# Minibinder swaps against YhbY

The target is the ribosome assembly RNA-binding protein YhbY from Aeromonadales.

Target sequence: MSLNSHQRQFLKAQAHSLKPVVLLGNDGLSESVLKEIDSSIEHHELIKIRVNAGEGRKDQALEAASKVNAELISLVGRVAVLFRQNKDGSRFILPR

Starting binder sequence: HRLPAGSEAEFRRMAGEVKAAFRVYDAAERDPKSTEDERDELFHAFLDKFFALLDAGGLRKTLEYYQRERPAPGGAEILIAFLEEELRHLQ

Folding the sequences together gives this model.
Amino acid sequence: MSLNSHQRQFLKAQAHSLKPVVLLGNDGLSESVLKEIDSSIEHHELIKIRVNAGEGRKDQALEAASKVNAELISLVGRVAVLFRQNKDGSRFILPR
Amino acid sequence: HRLPAGSEAEFRRMAGEVKAAFRVYDAAERDPKSTEDERDELFHAFLDKFFALLDAGGLRKTLEYYQRERPAPGGAEILIAFLEEELRHLQ
Repeated sequence: MSLNSHQRQFLKAQAHSLKPVVLLGNDGLSESVLKEIDSSIEHHELIKIRVNAGEGRKDQALEAASKVNAELISLVGRVAVLFRQNKDGSRFILPR
Repeated sequence: HRLPAGSEAEFRRMAGEVKAAFRVYDAAERDPKSTEDERDELFHAFLDKFFALLDAGGLRKTLEYYQRERPAPGGAEILIAFLEEELRHLQ
């Protein structure tokens, strides 16, 4: 599931006006938080989450993406964009 | 004096800001010293300007602008793809 640069730019634009659906708290990527992320991305395919502040932001965003089998599209400030396209009935038509 | 909200002159001024922001992003794409995080931040800044323009002009006017403007503004292909998708979801 490798996205090319054009597809990533398209998804960044699609995500721009989204609001985070999951805000990570002091417990970070707990089992319940990961379940919440997984459910949200299954339903929406493209979501924002807000990671914890600090130097570990990128690692946390990458861990979240990995654990829910998603692509990390962007991380700006504390907001990570995750994408996992459904095999059937996807809402997105990715550009070439 | 500020240009009136929704005026054609204000729309074109904002479109100029979008073009300038894309130029900064595009230059970073070609710079071997730039990092992925820097390019991501600049692309996001370009999108901020675009969404301000979209708020001012609305979907149809903004799409028509990018479809018809010659020479094509930097980033037009990306923005048209987005605008067409947004129109599809409104149907």

All structures and binding outcomes here are computed predictions, not measurements.

## Binder helices 2 and 4 along the target helix

Round 1 swaps L to R at position 47, F to H at 82 and E to H at 85. The leucine rests against target K12, A13 and H16, the phenylalanine against A13 and Q14, and the glutamate against F10. The predicted verdict is detrimental. The binder shifts: its R47 and H82 meet target I93, and polar links to target Q9, H16 and K58 disappear. Polar replacements probably suit the patch around A13 poorly.

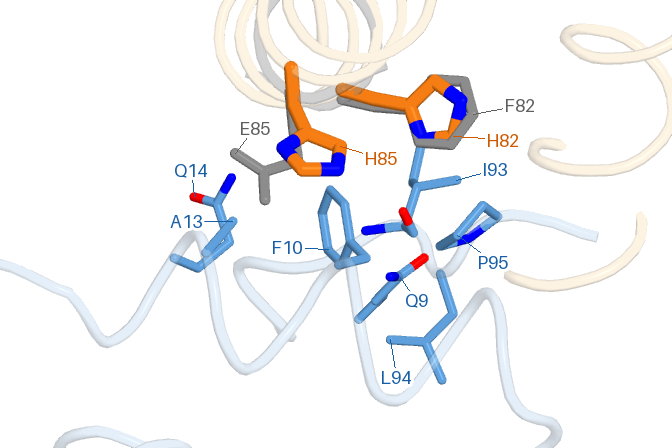
F to H at 82 and E to H at 85 (old gray, new orange), with the old binder laid onto the new pose near target F10, Q14 and I93 (blue). In every panel, a dashed line is a polar contact in that particular model; the text counts only contacts that most of the models share.

Round 2 swaps F to A at position 51, R to D at 88 and H to E at 89. The originals respectively cover target H16, hydrogen-bond to the R91 backbone and graze R91. Relative to the running best, this is likely very detrimental to binding. No reliable pose emerges, perhaps because the aromatic contact and backbone bond go together.

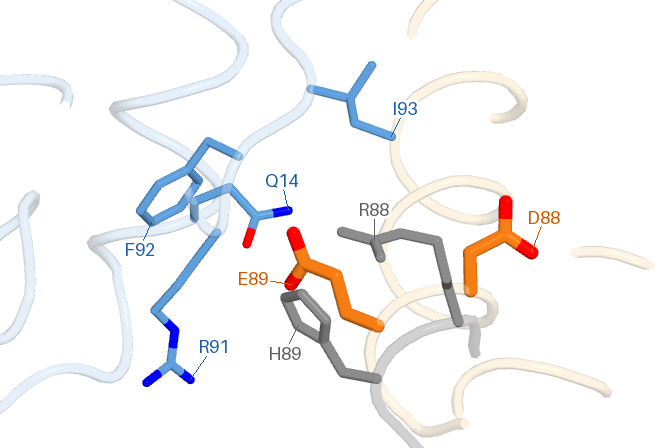
R to D at 88 and H to E at 89, overlaid on the earlier pose near target R91.

Round 3 swaps Y to L at position 25, in helix 1, and I to M at 78. The tyrosine hydrogen-bonds to target Q9, which the isoleucine brushes. Were the binder to take on both, a large loss of binding would be expected. Its placement becomes uncertain; leucine's missing hydroxyl may contribute.

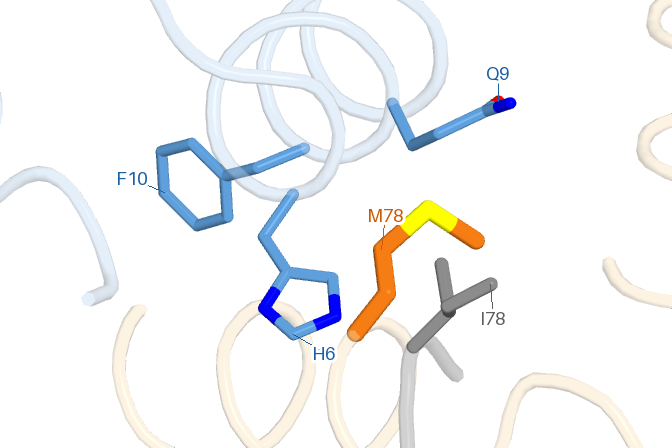
I to M at 78, beside target H6, Q9 and F10.

Round 4 swaps F to R at position 43, F to L at 51 and E to I at 85. The first sits against target Q9 and K12, the others against H16 and F10. The computed verdict is strongly detrimental, with no dependable pose. Arginine beside target K12 plausibly trades packing for charge repulsion.

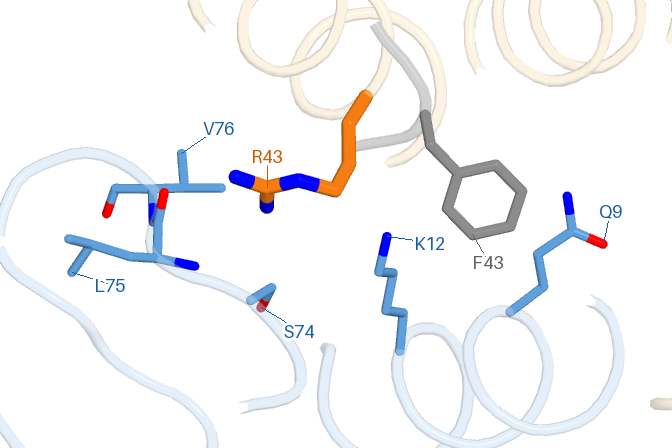
F to R at 43, overlaid on the earlier pose near target Q9 and K12.

Round 5 swaps E to N at position 41, F to Q at 51 and E to T at 86. The glutamates only skim target V76 and Q14, while the phenylalanine lies against H16. Binding is likely far weaker, and the docking is unresolved. Losing the ring is the main suspect, since the other contacts are marginal.

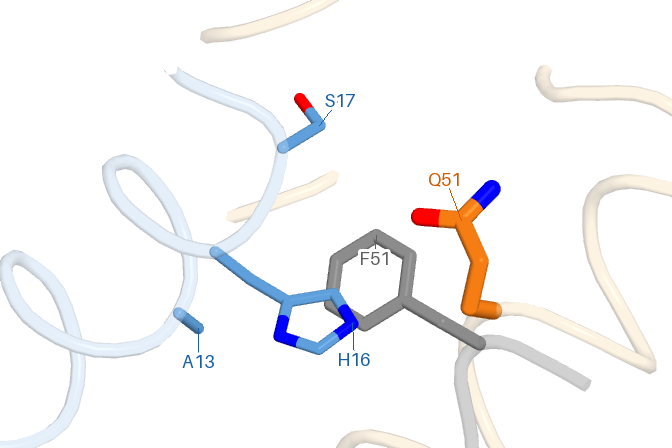
F to Q at 51, beside target A13, H16 and S17.

## Binder helix 2 between the target strand and H16

Round 6 swaps D to S at position 40, E to I at 85 and R to Q at 88. The aspartate salt-bridges target K12, touches S74 and hydrogen-bonds to the L75 backbone; the others contact F10 and R91. Adopting these would bring a large predicted loss of binding. No pose is convincing, possibly because neutral serine cannot replace the salt bridge.

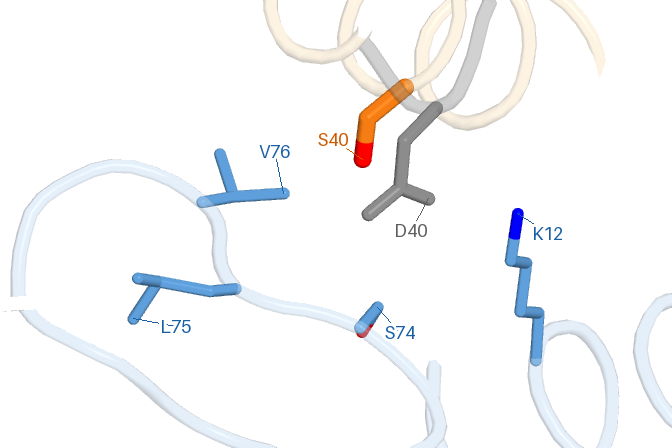
D to S at 40, beside target K12, S74 and L75.

Round 7 swaps E to D at position 41, L to Q at 47 and D to T at 48. The originals respectively graze target V76, nestle among K12, A13 and H16, and hydrogen-bond to H16. The modelled verdict is strongly detrimental, without a settled pose. Burying a polar amide in leucine's place may be costly.

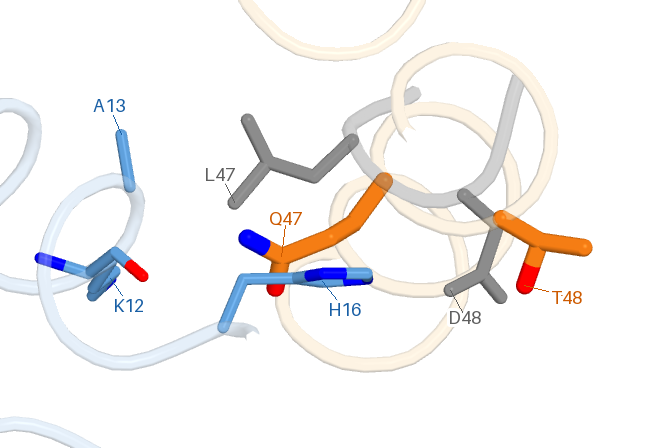
L to Q at 47 and D to T at 48, overlaid on the earlier pose near target K12, A13 and H16.

Round 8 swaps F to L at position 43, against target Q9 and K12, and Y to K at 66, a helix 3 site without lasting target contact. The pair is likely very harmful to binding. No trustworthy complex results: leucine may underfill the ring's space, or lysine may disturb the binder's fold.

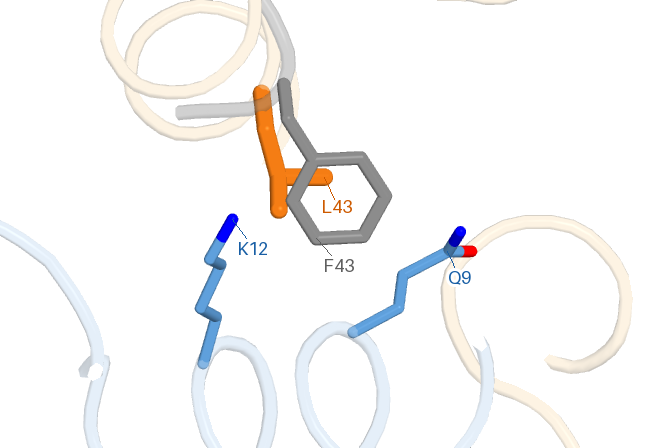
F to L at 43, beside target Q9 and K12.

Round 9 swaps D to E at position 40, which engages target K12, S74 and L75, and F to Y at 82, against A13 and Q14. Taking on both is predicted to improve binding, and this becomes the running best. Binder Y82 keeps the ring's contacts. Binder E40 holds target K12 and S74 but loses the L75 bond, and binder D37 loses its bridge to target K58. These contacts do not explain the gain.

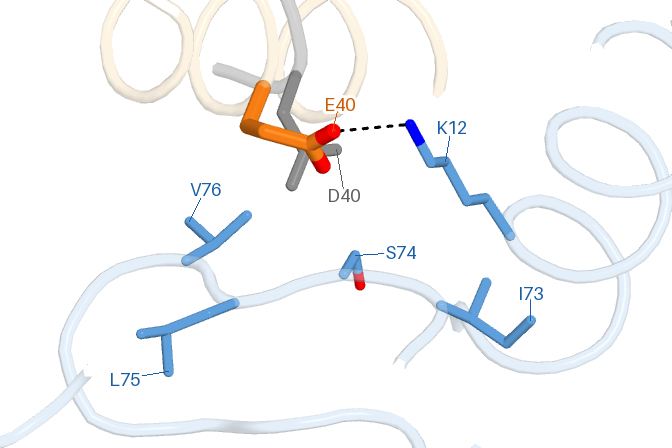
D to E at 40, beside target K12, S74 and L75.

Round 10 swaps H to I at position 44, now against target H16 and V76, and E to Q at 86, which grazes Q14. The predicted verdict is strongly detrimental, leaving the pose uncertain. Branched isoleucine may fit badly where a flat, polar ring sat.

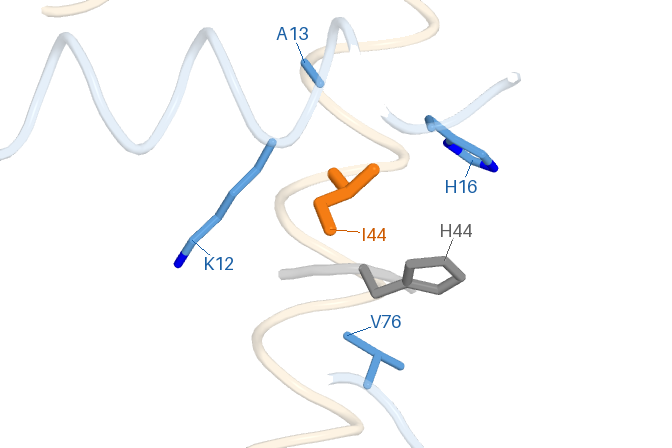
H to I at 44, beside target H16 and V76.

Round 11 swaps E to D at position 40, contacting target K12 and S74, and I to Q at 78, now resting on Q9. Binding is likely much poorer than for the running best, and no clear pose forms. Since the starting binder docks with aspartate, suspicion falls on losing the nonpolar isoleucine.

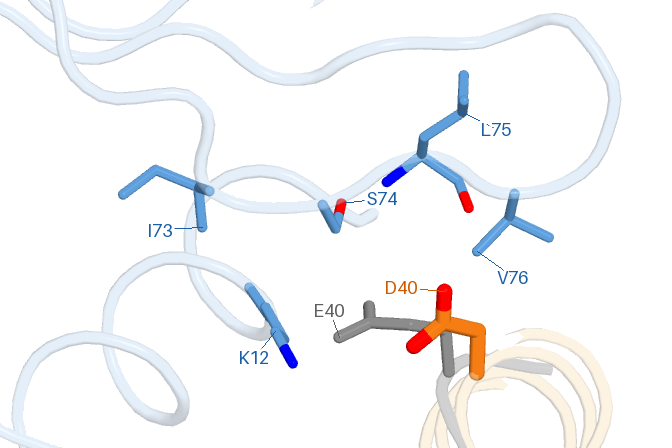
E to D at 40, overlaid on the earlier pose near target K12, S74 and L75.

Round 12 swaps L to A at position 47, against target K12, A13 and H16, and F to L at 51, against H16. With both, the expected result is a large loss of binding. The binder finds no definite placement; smaller side chains probably leave gaps around target H16.

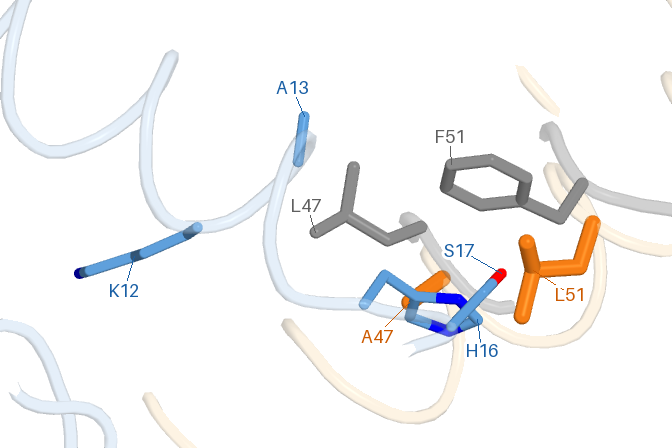
L to A at 47 and F to L at 51, overlaid on the earlier pose near target A13 and H16.

## Target F10, K12 and the polar rim

Round 13 swaps E to D at position 40, K to T at 61 and E to F at 85. Position 40 contacts target K12 and S74, 61 has no steady partner, and 85 leans on F10. The computed verdict is beneficial, and all three enter the running best. Binder F85 meets target F10 and Q14. The bond to target L75 and binder D37's bridge to K58 return, although binder H44 leaves target H16 and binder R88 releases R91 and I93. Aromatic packing is a plausible cause, but no swap is isolated.

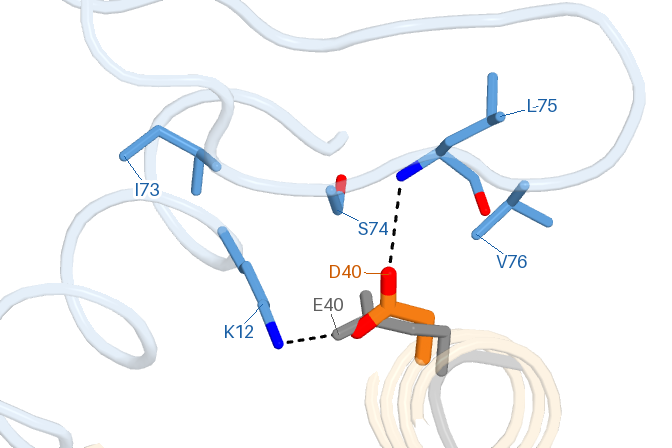
E to D at 40, beside target K12, S74 and L75.

Round 14 swaps D to W at position 48, hydrogen-bonded to target H16, and F to L at 85, against F10 and Q14. This is likely very detrimental to binding, and yields no reliable pose. Tryptophan may crowd target H16, while leucine offers F10 less surface.

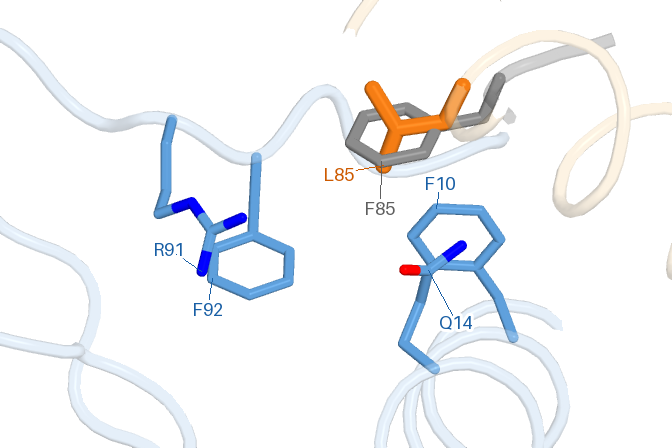
F to L at 85, beside target F10 and Q14.

Round 15 swaps D to T at both positions 40 and 48, the first engaging target K12, S74 and L75, the second H16. Were both adopted, predicted binding would fall sharply. Binder T40 retains only target S74, and T48 scarcely reaches H16. Losing a salt bridge and two hydrogen bonds probably accounts for it.

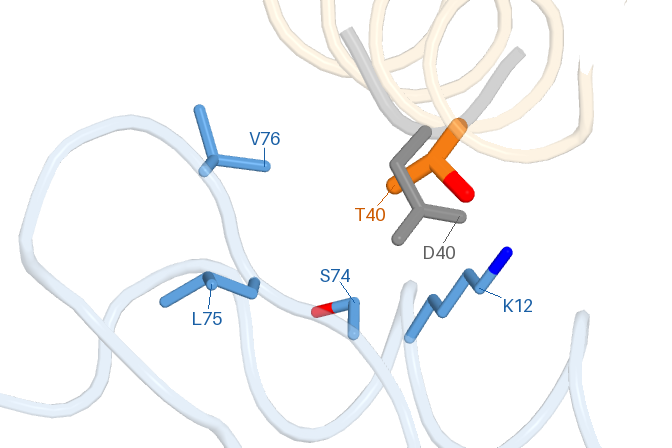
D to T at 40, beside target K12, S74 and L75.

Round 16 swaps F to Y at position 43, against target Q9 and K12, and A to V at 81, against F10. The modelled verdict is strongly detrimental. Both keep their partners, and the tyrosine adds a bond to the Q9 backbone, while binder E36 loses its bridge to target K58. The contacts hardly explain so large a drop, though added bulk may strain the fit.

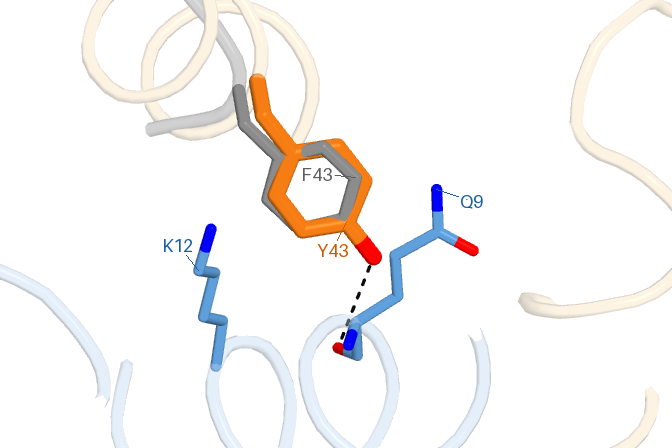
F to Y at 43, beside target Q9 and K12.

Round 17 swaps F to A at position 43, F to I at 51 and A to Q at 81, which together cover target Q9, K12, H16 and F10. Binding is likely far weaker. The pose is undetermined, plausibly because two rings vanish while a small site gains a long polar chain.

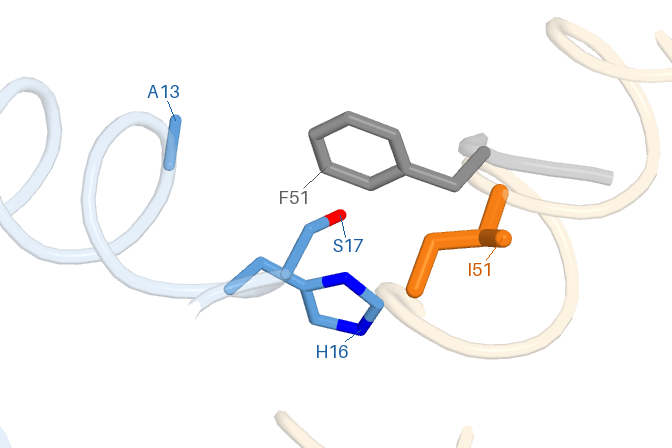
F to I at 51, overlaid on the earlier pose near target H16.

Round 18 swaps E to S at position 36, E to H at 77 and A to E at 81. The originals respectively salt-bridge target K58, touch H6 and touch F10. Taking these on would mean a large predicted loss of binding. Binder S36 hydrogen-bonds to target K58, H77 stays on H6, and E81 abandons F10 to bond with H6. The new hydrogen bonds seemingly cannot repay the lost bridge and packing.

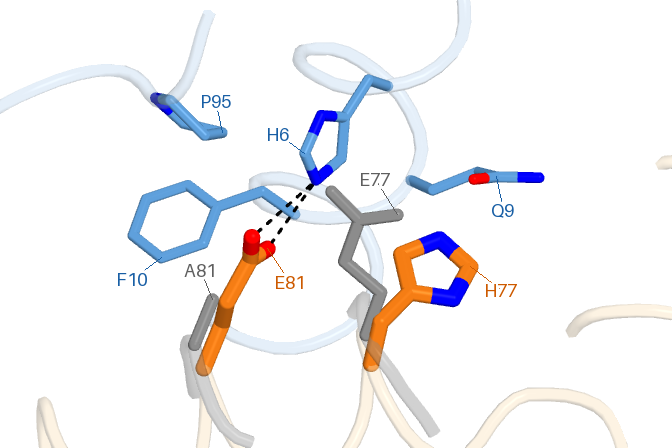
A to E at 81 and E to H at 77, beside target H6 and F10.

Round 19 swaps M to L at position 14, without steady target contact, and D to S at 48, hydrogen-bonded to target H16. The predicted verdict is inconsequential, so the running best stands. Binder S48 only brushes target H16, but binder H44 now settles against that ring, perhaps compensating.

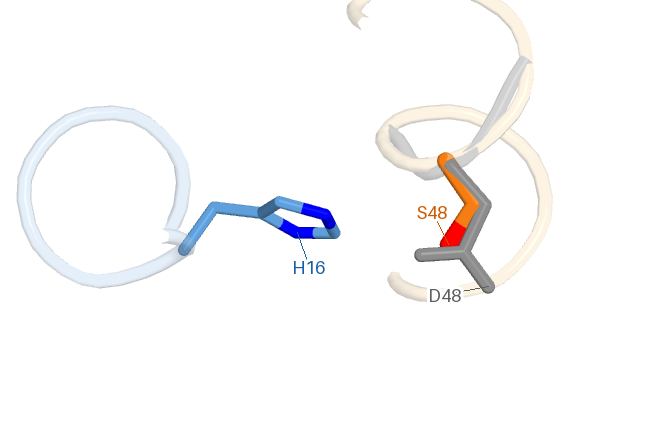
D to S at 48, beside target H16.

## The whole interface

The best design overall comes from round 13 and ranks far above the start in predicted binding. Its net swaps are K to T at position 61, F to Y at 82 and E to F at 85.

Best binder sequence: HRLPAGSEAEFRRMAGEVKAAFRVYDAAERDPKSTEDERDELFHAFLDKFFALLDAGGLRTTLEYYQRERPAPGGAEILIAYLEFELRHLQ

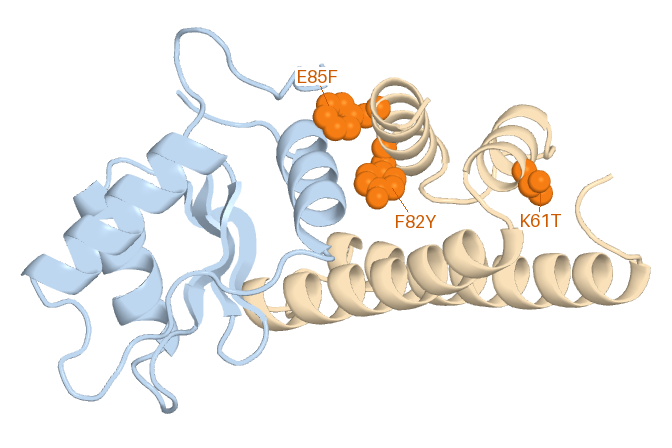
The final complex, with the target pale blue, the binder pale orange and side chains differing from the start as orange spheres.

The predictions favor a nonpolar, ring-rich binder face along the target helix. On helix 2, that means F43 against target Q9 and K12, L47 by A13, and F51 on H16. On helix 4, it means I78 by target H6 and Q9, a small A81 on F10, and aromatics at 82 and 85 covering A13, Q14 and F10.

Around this core, they favor binder acids at 40 for target K12 and at 36 and 37 for K58, with binder Y25 bonding to target Q9 and binder H44 against target V76. Position 48's hydrogen bond appears dispensable when serine stands there.

The changes to avoid are shrinking the core side chains, making them polar, enlarging position 81 and removing the charge at 40. Because every round combines swaps, these single-position preferences remain inferences.